# Reading a minibinder's interface with Ekhidna cytochrome C

The starting design is a helical minibinder of 91 residues, modelled with its second and third helices against a helical, glutamate-rich face of cytochrome C from Ekhidna.

Target sequence: MKYASLLFLVVSLFSCSQKKKKKEVEAYPVLETMGYYQRFSQKLWLAGINKNWELADFYTHELEEVTEHLIEGDVIHDDYNLSNLTVQMLLPKIEKVEEAIRQKDEVLFLDNYKLMISSCNLCHNTTKHNFIKITTPNDSSIWNQNFSLD

Starting design: MTYAEKRREALRLLAEGKRKMLRDPANAAKHLVAFYKRVKQLDFPLEVRYALRKARLRLYYVLVSNPNMSMRELRRAVANFERAVREAVAN

Here is the predicted structure of the unmutated complex.
């Protein structure tokens, strides 16, 4: 009876270790990366509509950092070069939003942000993920963050 | 490292990266990534890091958007990148 309990414990530890090793050798966490894009683009919108240009600028740099990490990963996902697609389709739009922020131009910010969202959806369509549709955020309550200047 | 030491090392890495991109154009984007990974380790101040990232991302865009560019076009793109890096690390 004592050796049966010890054997069960050893098998459990071995199984847990194997699962951890498989996770550690995963090529690139694409879903997690899309989560960072979603988080920062939502907060970018909320900062911009509140004219908090310093906070909005911060989130454009975060979006560029996510893009930088994709480039470093040289990510091929479902036979698509995700790194190159993101740089070609999304990066120019992030830069246009940043330009509007630098000018503190609310109208240009709103227009350029919507074009950036369209590029998110265009890339999803190009990679046969058109069932994923990104929109502008409507509600800041889930972030427990103050996006206003006050 | 002092800022001056960081700047000297970044410019040394830039010269190496520029040479590799021009001698091996088919892999220029990979050489650019390798250069930037090494420059990140120098841990420049935040605004310098932003400018270096922007320079790298802009050249990467040009390289992957124009895979068949001429050597003249490539030299111009690399020269623009070199100028941006030198400006970013200047005092």
């Amino acid at each position: 009876m004592k050796y049966a309990s010890l054997l069960f414990l050893v098998v459990s530890l071995f199984s847990c270790s194997q699962k951890k090793k498989k996770k550690e050798v995963e090529a690139y966490p694409v879903l997690e990366t899309m989560g960072y894009y979603q988080r920062f683009s939502q907060k970018l919108w909320l900062a911009g509509i509140n004219k908090n240009w310093e906070l909005a600028d911060f989130y454009t740099h975060e979006l560029e950092e996510v893009t930088e990490h994709l480039i470093e990963g040289d990510v091929i996902h479902d036979d698509y070069n995700l790194s190159n697609l993101t740089v070609q389709m999304l990066l120019p739009k992030i830069e246009k939003v940043e330009e509007a922020i630098r000018q503190k131009d609310e109208v240009l910010f709103l227009d350029n942000y919507k074009l950036m969202i369209s590029s998110c959806n265009l890339c999803h369509n190009t990679t046969k993920h058109n069932f994923i549709k990104i929109t502008t955020p409507n509600d800041s309550s889930i972030w427990n963050q103050n996006f206003s200047l006050d | 490292m002092t800022y001056a030491e960081k700047r000297r090392e970044a410019l040394r890495l830039l010269a190496e990266g520029k040479r590799k991109m021009l001698r091996d154009p088919a892999n220029a984007a990979k050489h650019l990534v390798a250069f930037y990974k090494r420059v990140k380790q120098l841990d420049f101040p935040l605004e310098v890091r932003y400018a270096l990232r922007k320079a790298r991302l802009r050249l990467y865009y040009v390289l992957v958007s124009n895979p068949n560019m001429s050597m003249r076009e490539l030299r111009r793109a690399v020269a623009n990148f070199e100028r941006a890096v030198r400006e970013a690390v200047a005092n």

The binder's helix 2 meets target Glu68 and Glu72. Along helix 3, binder Arg53, Lys54, Arg56 and Arg58 form salt bridges with target glutamates, while binder Leu57, Tyr60, Tyr61 and Val64 cover a patch that includes target Ile71, Val87, Leu91 and Pro92.

All structures are computed, and each change in binding reflects a model's assessment of the interface rather than a measurement. Every trial mutates the binder and is compared with the reference, the best design so far, initially the starting design.

## Trial 1

On helix 3, Tyr50 rests against target His61, and Lys54 pairs with target Glu64 and Glu98. What does Tyr50His/Lys54Arg do?

Prediction: The pair is predicted to impair binding. His50 still meets His61, but Arg54 keeps only the Glu98 salt bridge. Losing the link to Glu64 may matter, though either mutation could be responsible.

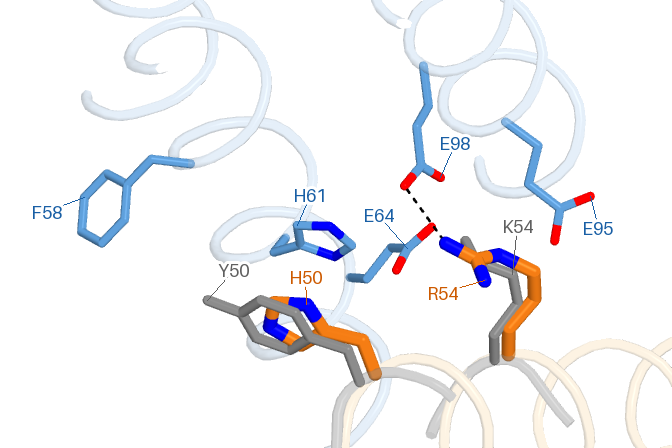
Tyr50His/Lys54Arg near target His61, Glu64 and Glu98, with old side chains gray, new ones orange and target residues blue. Only one of the repeated predictions is pictured each time, with dashes for its possible hydrogen bonds; the text follows the consensus of the predictions, so the two can differ.

## Trial 2

Leu57, midway along helix 3, lies against target Glu64, Glu68 and Leu91. How does Leu57Ser fare?

Prediction: It is predicted to be harmful. Serine only grazes Leu91, and binder Tyr36 loses its hydrogen bond to Glu68. The small polar side chain probably leaves unfilled the space that leucine occupies.

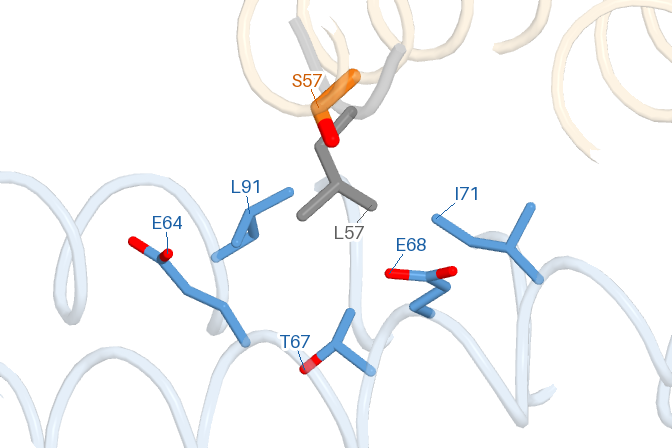
Leu57Ser near target Glu64, Glu68 and Leu91.

## Trial 3

Tyr36 on helix 2 hydrogen-bonds to target Glu68, while Tyr50 touches target His61. What follows from Tyr36Asp/Tyr50Ser?

Prediction: Binding is predicted to be impaired. Asp36 brings negative charge close to Glu68 and Glu72, Ser50 hardly reaches His61, and binder Arg53 lets go of Glu65. Repulsion and lost packing could both contribute.

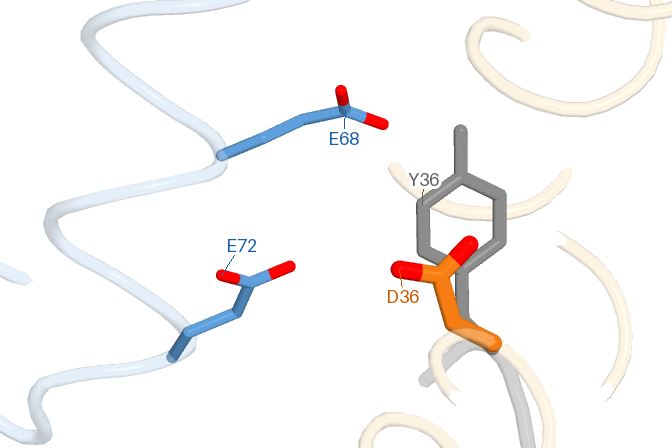
Tyr36Asp beside target Glu68 and Glu72.

## Trial 4

What happens when Leu57Trp enlarges the side chain facing target Glu64, Glu68 and Leu91?

Prediction: The mutation is predicted to impair binding. Tryptophan contacts Glu64 and Leu91 and hydrogen-bonds to Glu68, but binder Tyr36 and Arg53 lose hydrogen bonds to the target. With serine also unfavorable, this site seems to suit a medium-sized nonpolar residue.

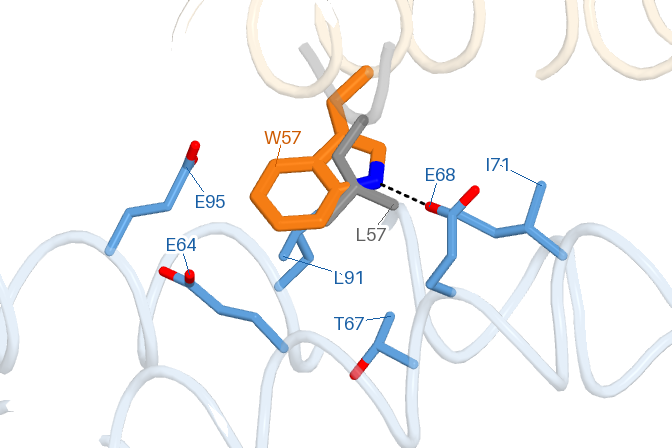
Leu57Trp among target Glu64, Glu68 and Leu91.

## Trial 5

Tyr50 contacts target His61, and Tyr61, farther along helix 3, covers target Val87, Gln88 and Pro92. What is the effect of Tyr50Arg/Tyr61Phe?

Prediction: The pair is predicted to be harmless, with no clear gain. Both new residues keep the old partners, suggesting that the ring at position 61 can pack without its hydroxyl. The reference stays.

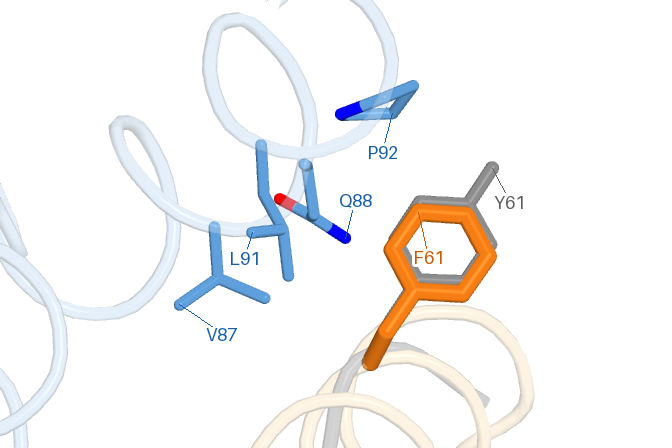
Tyr61Phe beside target Val87, Gln88 and Pro92.

## Trial 6

Tyr50Phe removes only the hydroxyl from the ring touching target His61. How does binding respond?

Prediction: The change is predicted to be harmful. Phenylalanine still sits against His61, so the contacts do not explain the decline.

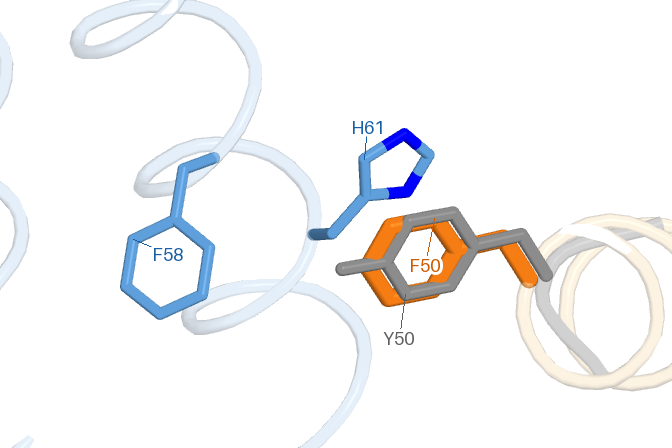
Tyr50Phe near target Phe58 and His61.

## Trial 7

Leu57 and Tyr61 together span target Glu64, Glu68, Val87, Gln88, Leu91 and Pro92. What does Leu57Ser/Tyr61Asp do?

Prediction: The pair is predicted to be very harmful, and the model cannot place the binder reliably. The drop exceeds that of Leu57Ser alone, so Tyr61Asp appears to add damage, plausibly by putting charge against a largely nonpolar patch.

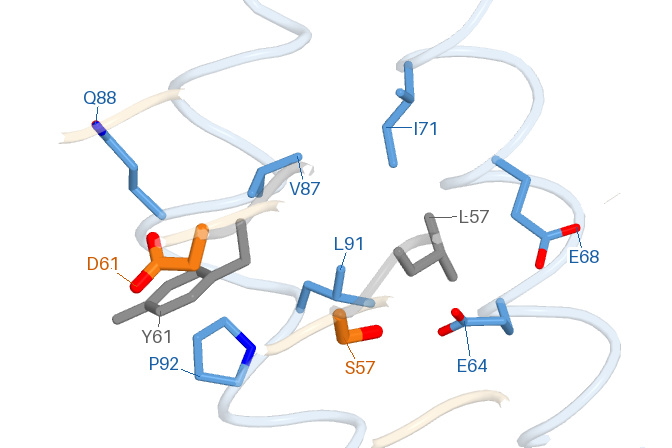
Leu57Ser/Tyr61Asp with target Glu64, Glu68, Val87, Leu91 and Pro92.

## Trial 8

Tyr36 hydrogen-bonds to target Glu68, and Ser65 on helix 3 just brushes target Gln88. How does Tyr36His/Ser65Thr fare?

Prediction: The pair is predicted to improve binding and becomes the reference. His36 hydrogen-bonds to Glu72, while Thr65 remains marginal. Binder Tyr60 and Val64 gain packing on Glu68 and Val87 respectively, although binder Lys37 and Lys40 leave Glu72. The interface may settle more favorably, but neither mutation can be credited alone.

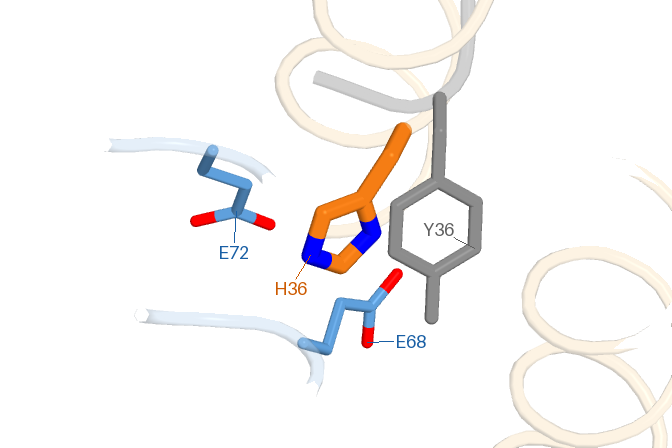
Tyr36His beside target Glu68 and Glu72.

## Trial 9

In this reference, Arg58 makes only slight contact with target Glu95, and Tyr61 lies over target Val87 and Pro92. What comes of Arg58Ser/Tyr61Asn?

Prediction: Binding is predicted to be severely impaired. Ser58 has no stable partner. Asn61 touches Val87 and hydrogen-bonds to its backbone, but misses Pro92. Losing the ring is a plausible cause, though removing a positive charge may also count.

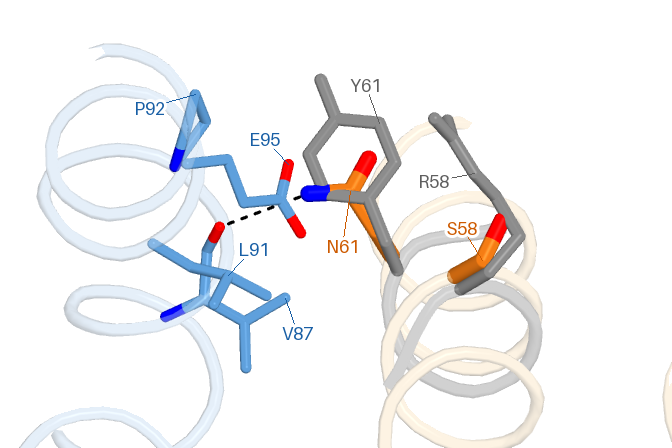
Arg58Ser/Tyr61Asn near target Val87, Pro92 and Glu95.

## Trial 10

Val33 on helix 2 leans on target Glu72, and Arg56 on helix 3 forms a salt bridge with target Glu68. What does Val33Asp/Arg56Met do?

Prediction: Together they are predicted to be very harmful. Met56 lies against Glu68 and Ile71, Asp33 scarcely touches Ile71 and Glu72, and binder His36 loses its hydrogen bond. An acid near Glu72 may be repelled, but this trial alone cannot separate the mutations.

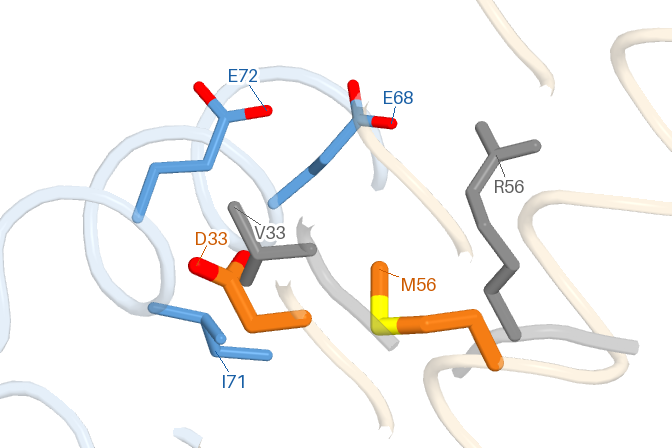
Val33Asp/Arg56Met near target Glu68, Ile71 and Glu72.

## Trial 11

The binder's Glu87, on helix 4, has no lasting contact with the target. What is the effect of reversing its charge with Glu87Arg?

Prediction: It is predicted to be harmless, and the reference stays. Arginine finds no partner either, so this position is probably too remote for its charge to matter.

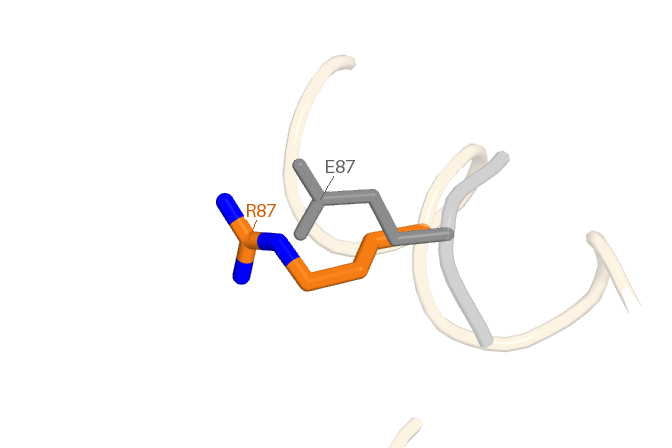
Glu87Arg, with no target residue close enough to draw.

## Trial 12

Arg56 pairs with target Glu68. What is the effect of reversing its charge with Arg56Glu?

Prediction: This reversal is predicted to impair binding. Glu56 sits close to Glu68, and binder Tyr60 and Val64 lose some packing. Repulsion between the carboxylates is the likely cause.

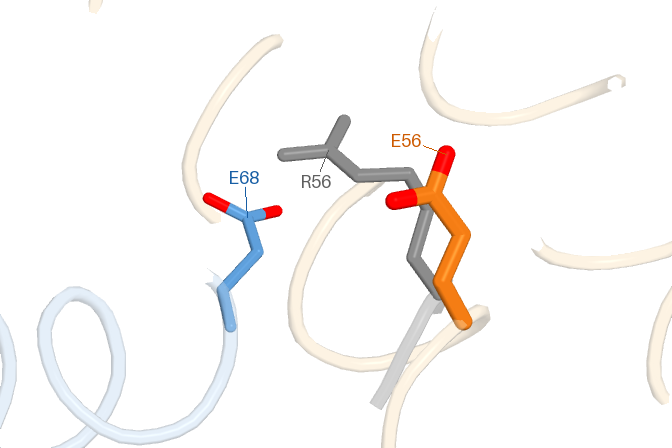
Arg56Glu beside target Glu68.

## Trial 13

How does Tyr50Arg fare by itself, replacing the ring that rests on target His61?

Prediction: On its own it is predicted to be harmful. Arg50 keeps the His61 contact, while binder Val33, Tyr60 and Val64 lose packing and His36 and Lys37 gain some. The contrast with trial 5 suggests that its effect depends on the rest of the sequence.

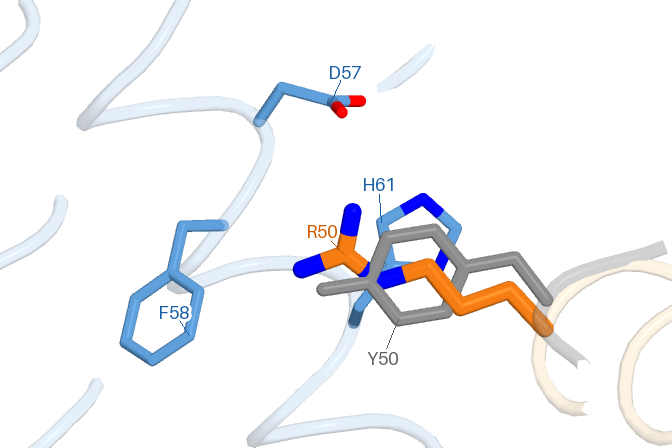
Tyr50Arg near target Asp57, Phe58 and His61.

## Trial 14

Late in helix 3, Tyr60 contacts target Glu68 and Ile71, and Val64 contacts target Asn84, Val87 and Gln88. What follows from Tyr60Glu/Val64Arg?

Prediction: The pair is predicted to impair binding sharply. Arg64 forms a salt bridge with target Asp74, hydrogen-bonds to Asn84 and still touches Val87, while Glu60 retains only Ile71. The new polar links apparently cannot make up for placing charged side chains on this partly nonpolar surface.

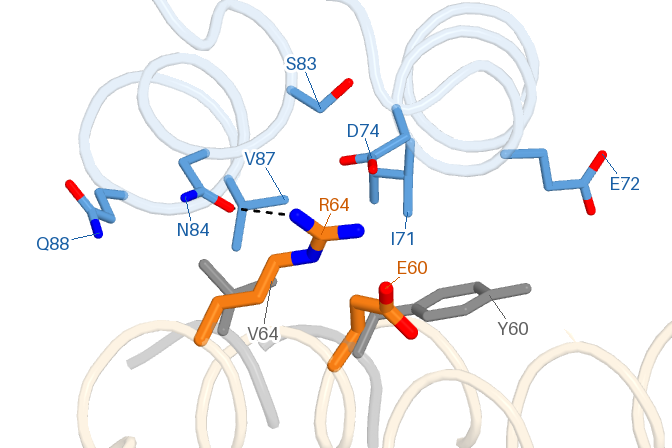
Tyr60Glu/Val64Arg near target Ile71, Asp74, Asn84 and Val87.

## Trial 15

Tyr50Ile swaps the ring at target His61 for a branched aliphatic side chain. What happens?

Prediction: The swap is predicted to be harmful. Ile50 still touches His61, but binder Arg53 loses its salt bridges to Glu65 and Glu68. That may contribute here, although it cannot explain the declines with phenylalanine and arginine.

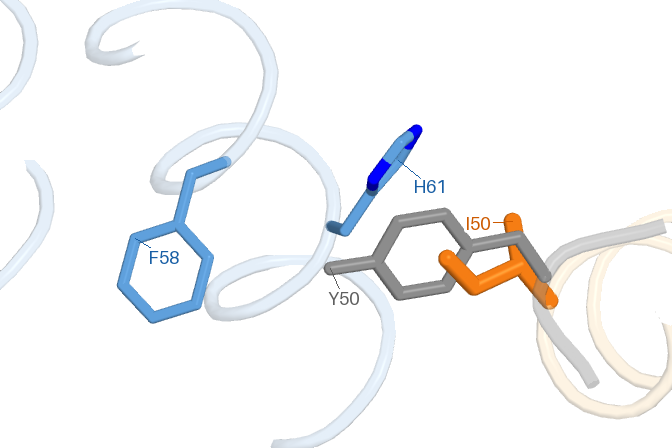
Tyr50Ile near target Phe58 and His61.

## Trial 16

Arg56 forms a salt bridge with target Glu68. What does Arg56Met do alone?

Prediction: It is predicted to be helpful and joins Tyr36His/Ser65Thr in the reference. Met56 packs against Glu68 and Ile71, and binder His36 moves its hydrogen bond from Glu72 to Glu68. A flexible, uncharged chain probably suits the edge of the nonpolar patch while avoiding the repulsion inferred for glutamate. This also points to Val33Asp as the source of the predicted damage in trial 10.

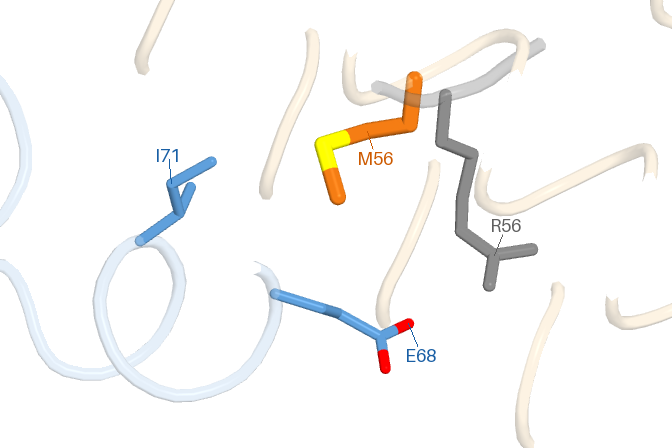
Arg56Met beside target Glu68 and Ile71.

## Trial 17

Val48 on helix 3 has no consistent target partner, while Tyr50 touches target His61. How does Val48Thr/Tyr50Arg fare?

Prediction: The pair is predicted to be harmless but no better, so it is not kept. Thr48 stays out of contact and Arg50 meets His61. The contacts do not show why arginine is tolerated here but not in trial 13.

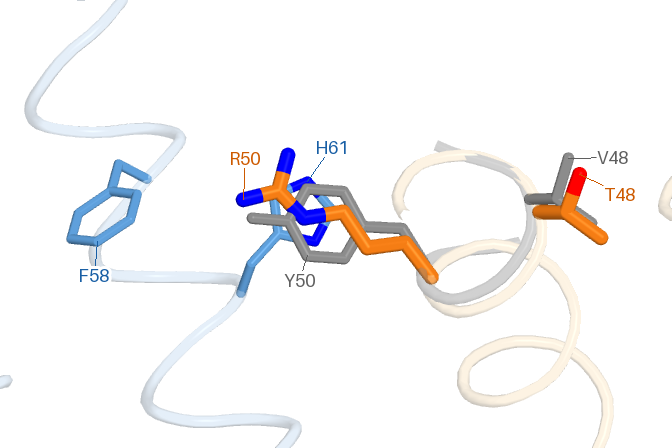
Val48Thr/Tyr50Arg with target Phe58 and His61.

## The final design

The best design is the one from trial 16, carrying Tyr36His/Arg56Met/Ser65Thr. It is predicted to bind far better than the starting design, with a confidently modelled interface.

Final sequence: MTYAEKRREALRLLAEGKRKMLRDPANAAKHLVAFHKRVKQLDFPLEVRYALRKAMLRLYYVLVTNPNMSMRELRRAVANFERAVREAVAN

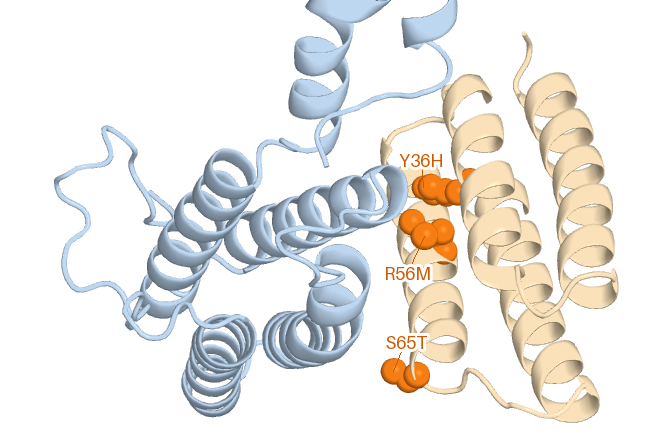
The final complex, with the target pale blue, the binder pale orange and side chains that differ from the start as orange spheres.

## What this target wants from a binder

The predictions favor nonpolar packing on helix 3, bordered by partners for the target's glutamates. On the binder, that means methionine at 56 reaching target Ile71, leucine at 57 against target Leu91, and an aromatic ring at 61 over target Val87 and Pro92. Binder Tyr60 and Val64 complete this surface, though they were only tested together.

Around it, binder Lys40, Arg53, Lys54 and Arg58 supply salt bridges in the final model, and His36 hydrogen-bonds to target Glu68. The histidine's predicted benefit cannot be separated from that of Thr65. At binder position 50, no replacement tried improves on tyrosine, even when the contact with target His61 survives.

The predictions argue against acids facing target Glu68 and Glu72, most clearly at binder positions 33 and 56 and probably at 36. They also disfavor a much smaller or larger residue at 57, and small polar or charged replacements at 61. Even on this acidic face, a salt bridge is not always the best choice: where a side chain can reach nonpolar surface, as at 56, the predictions can favor packing.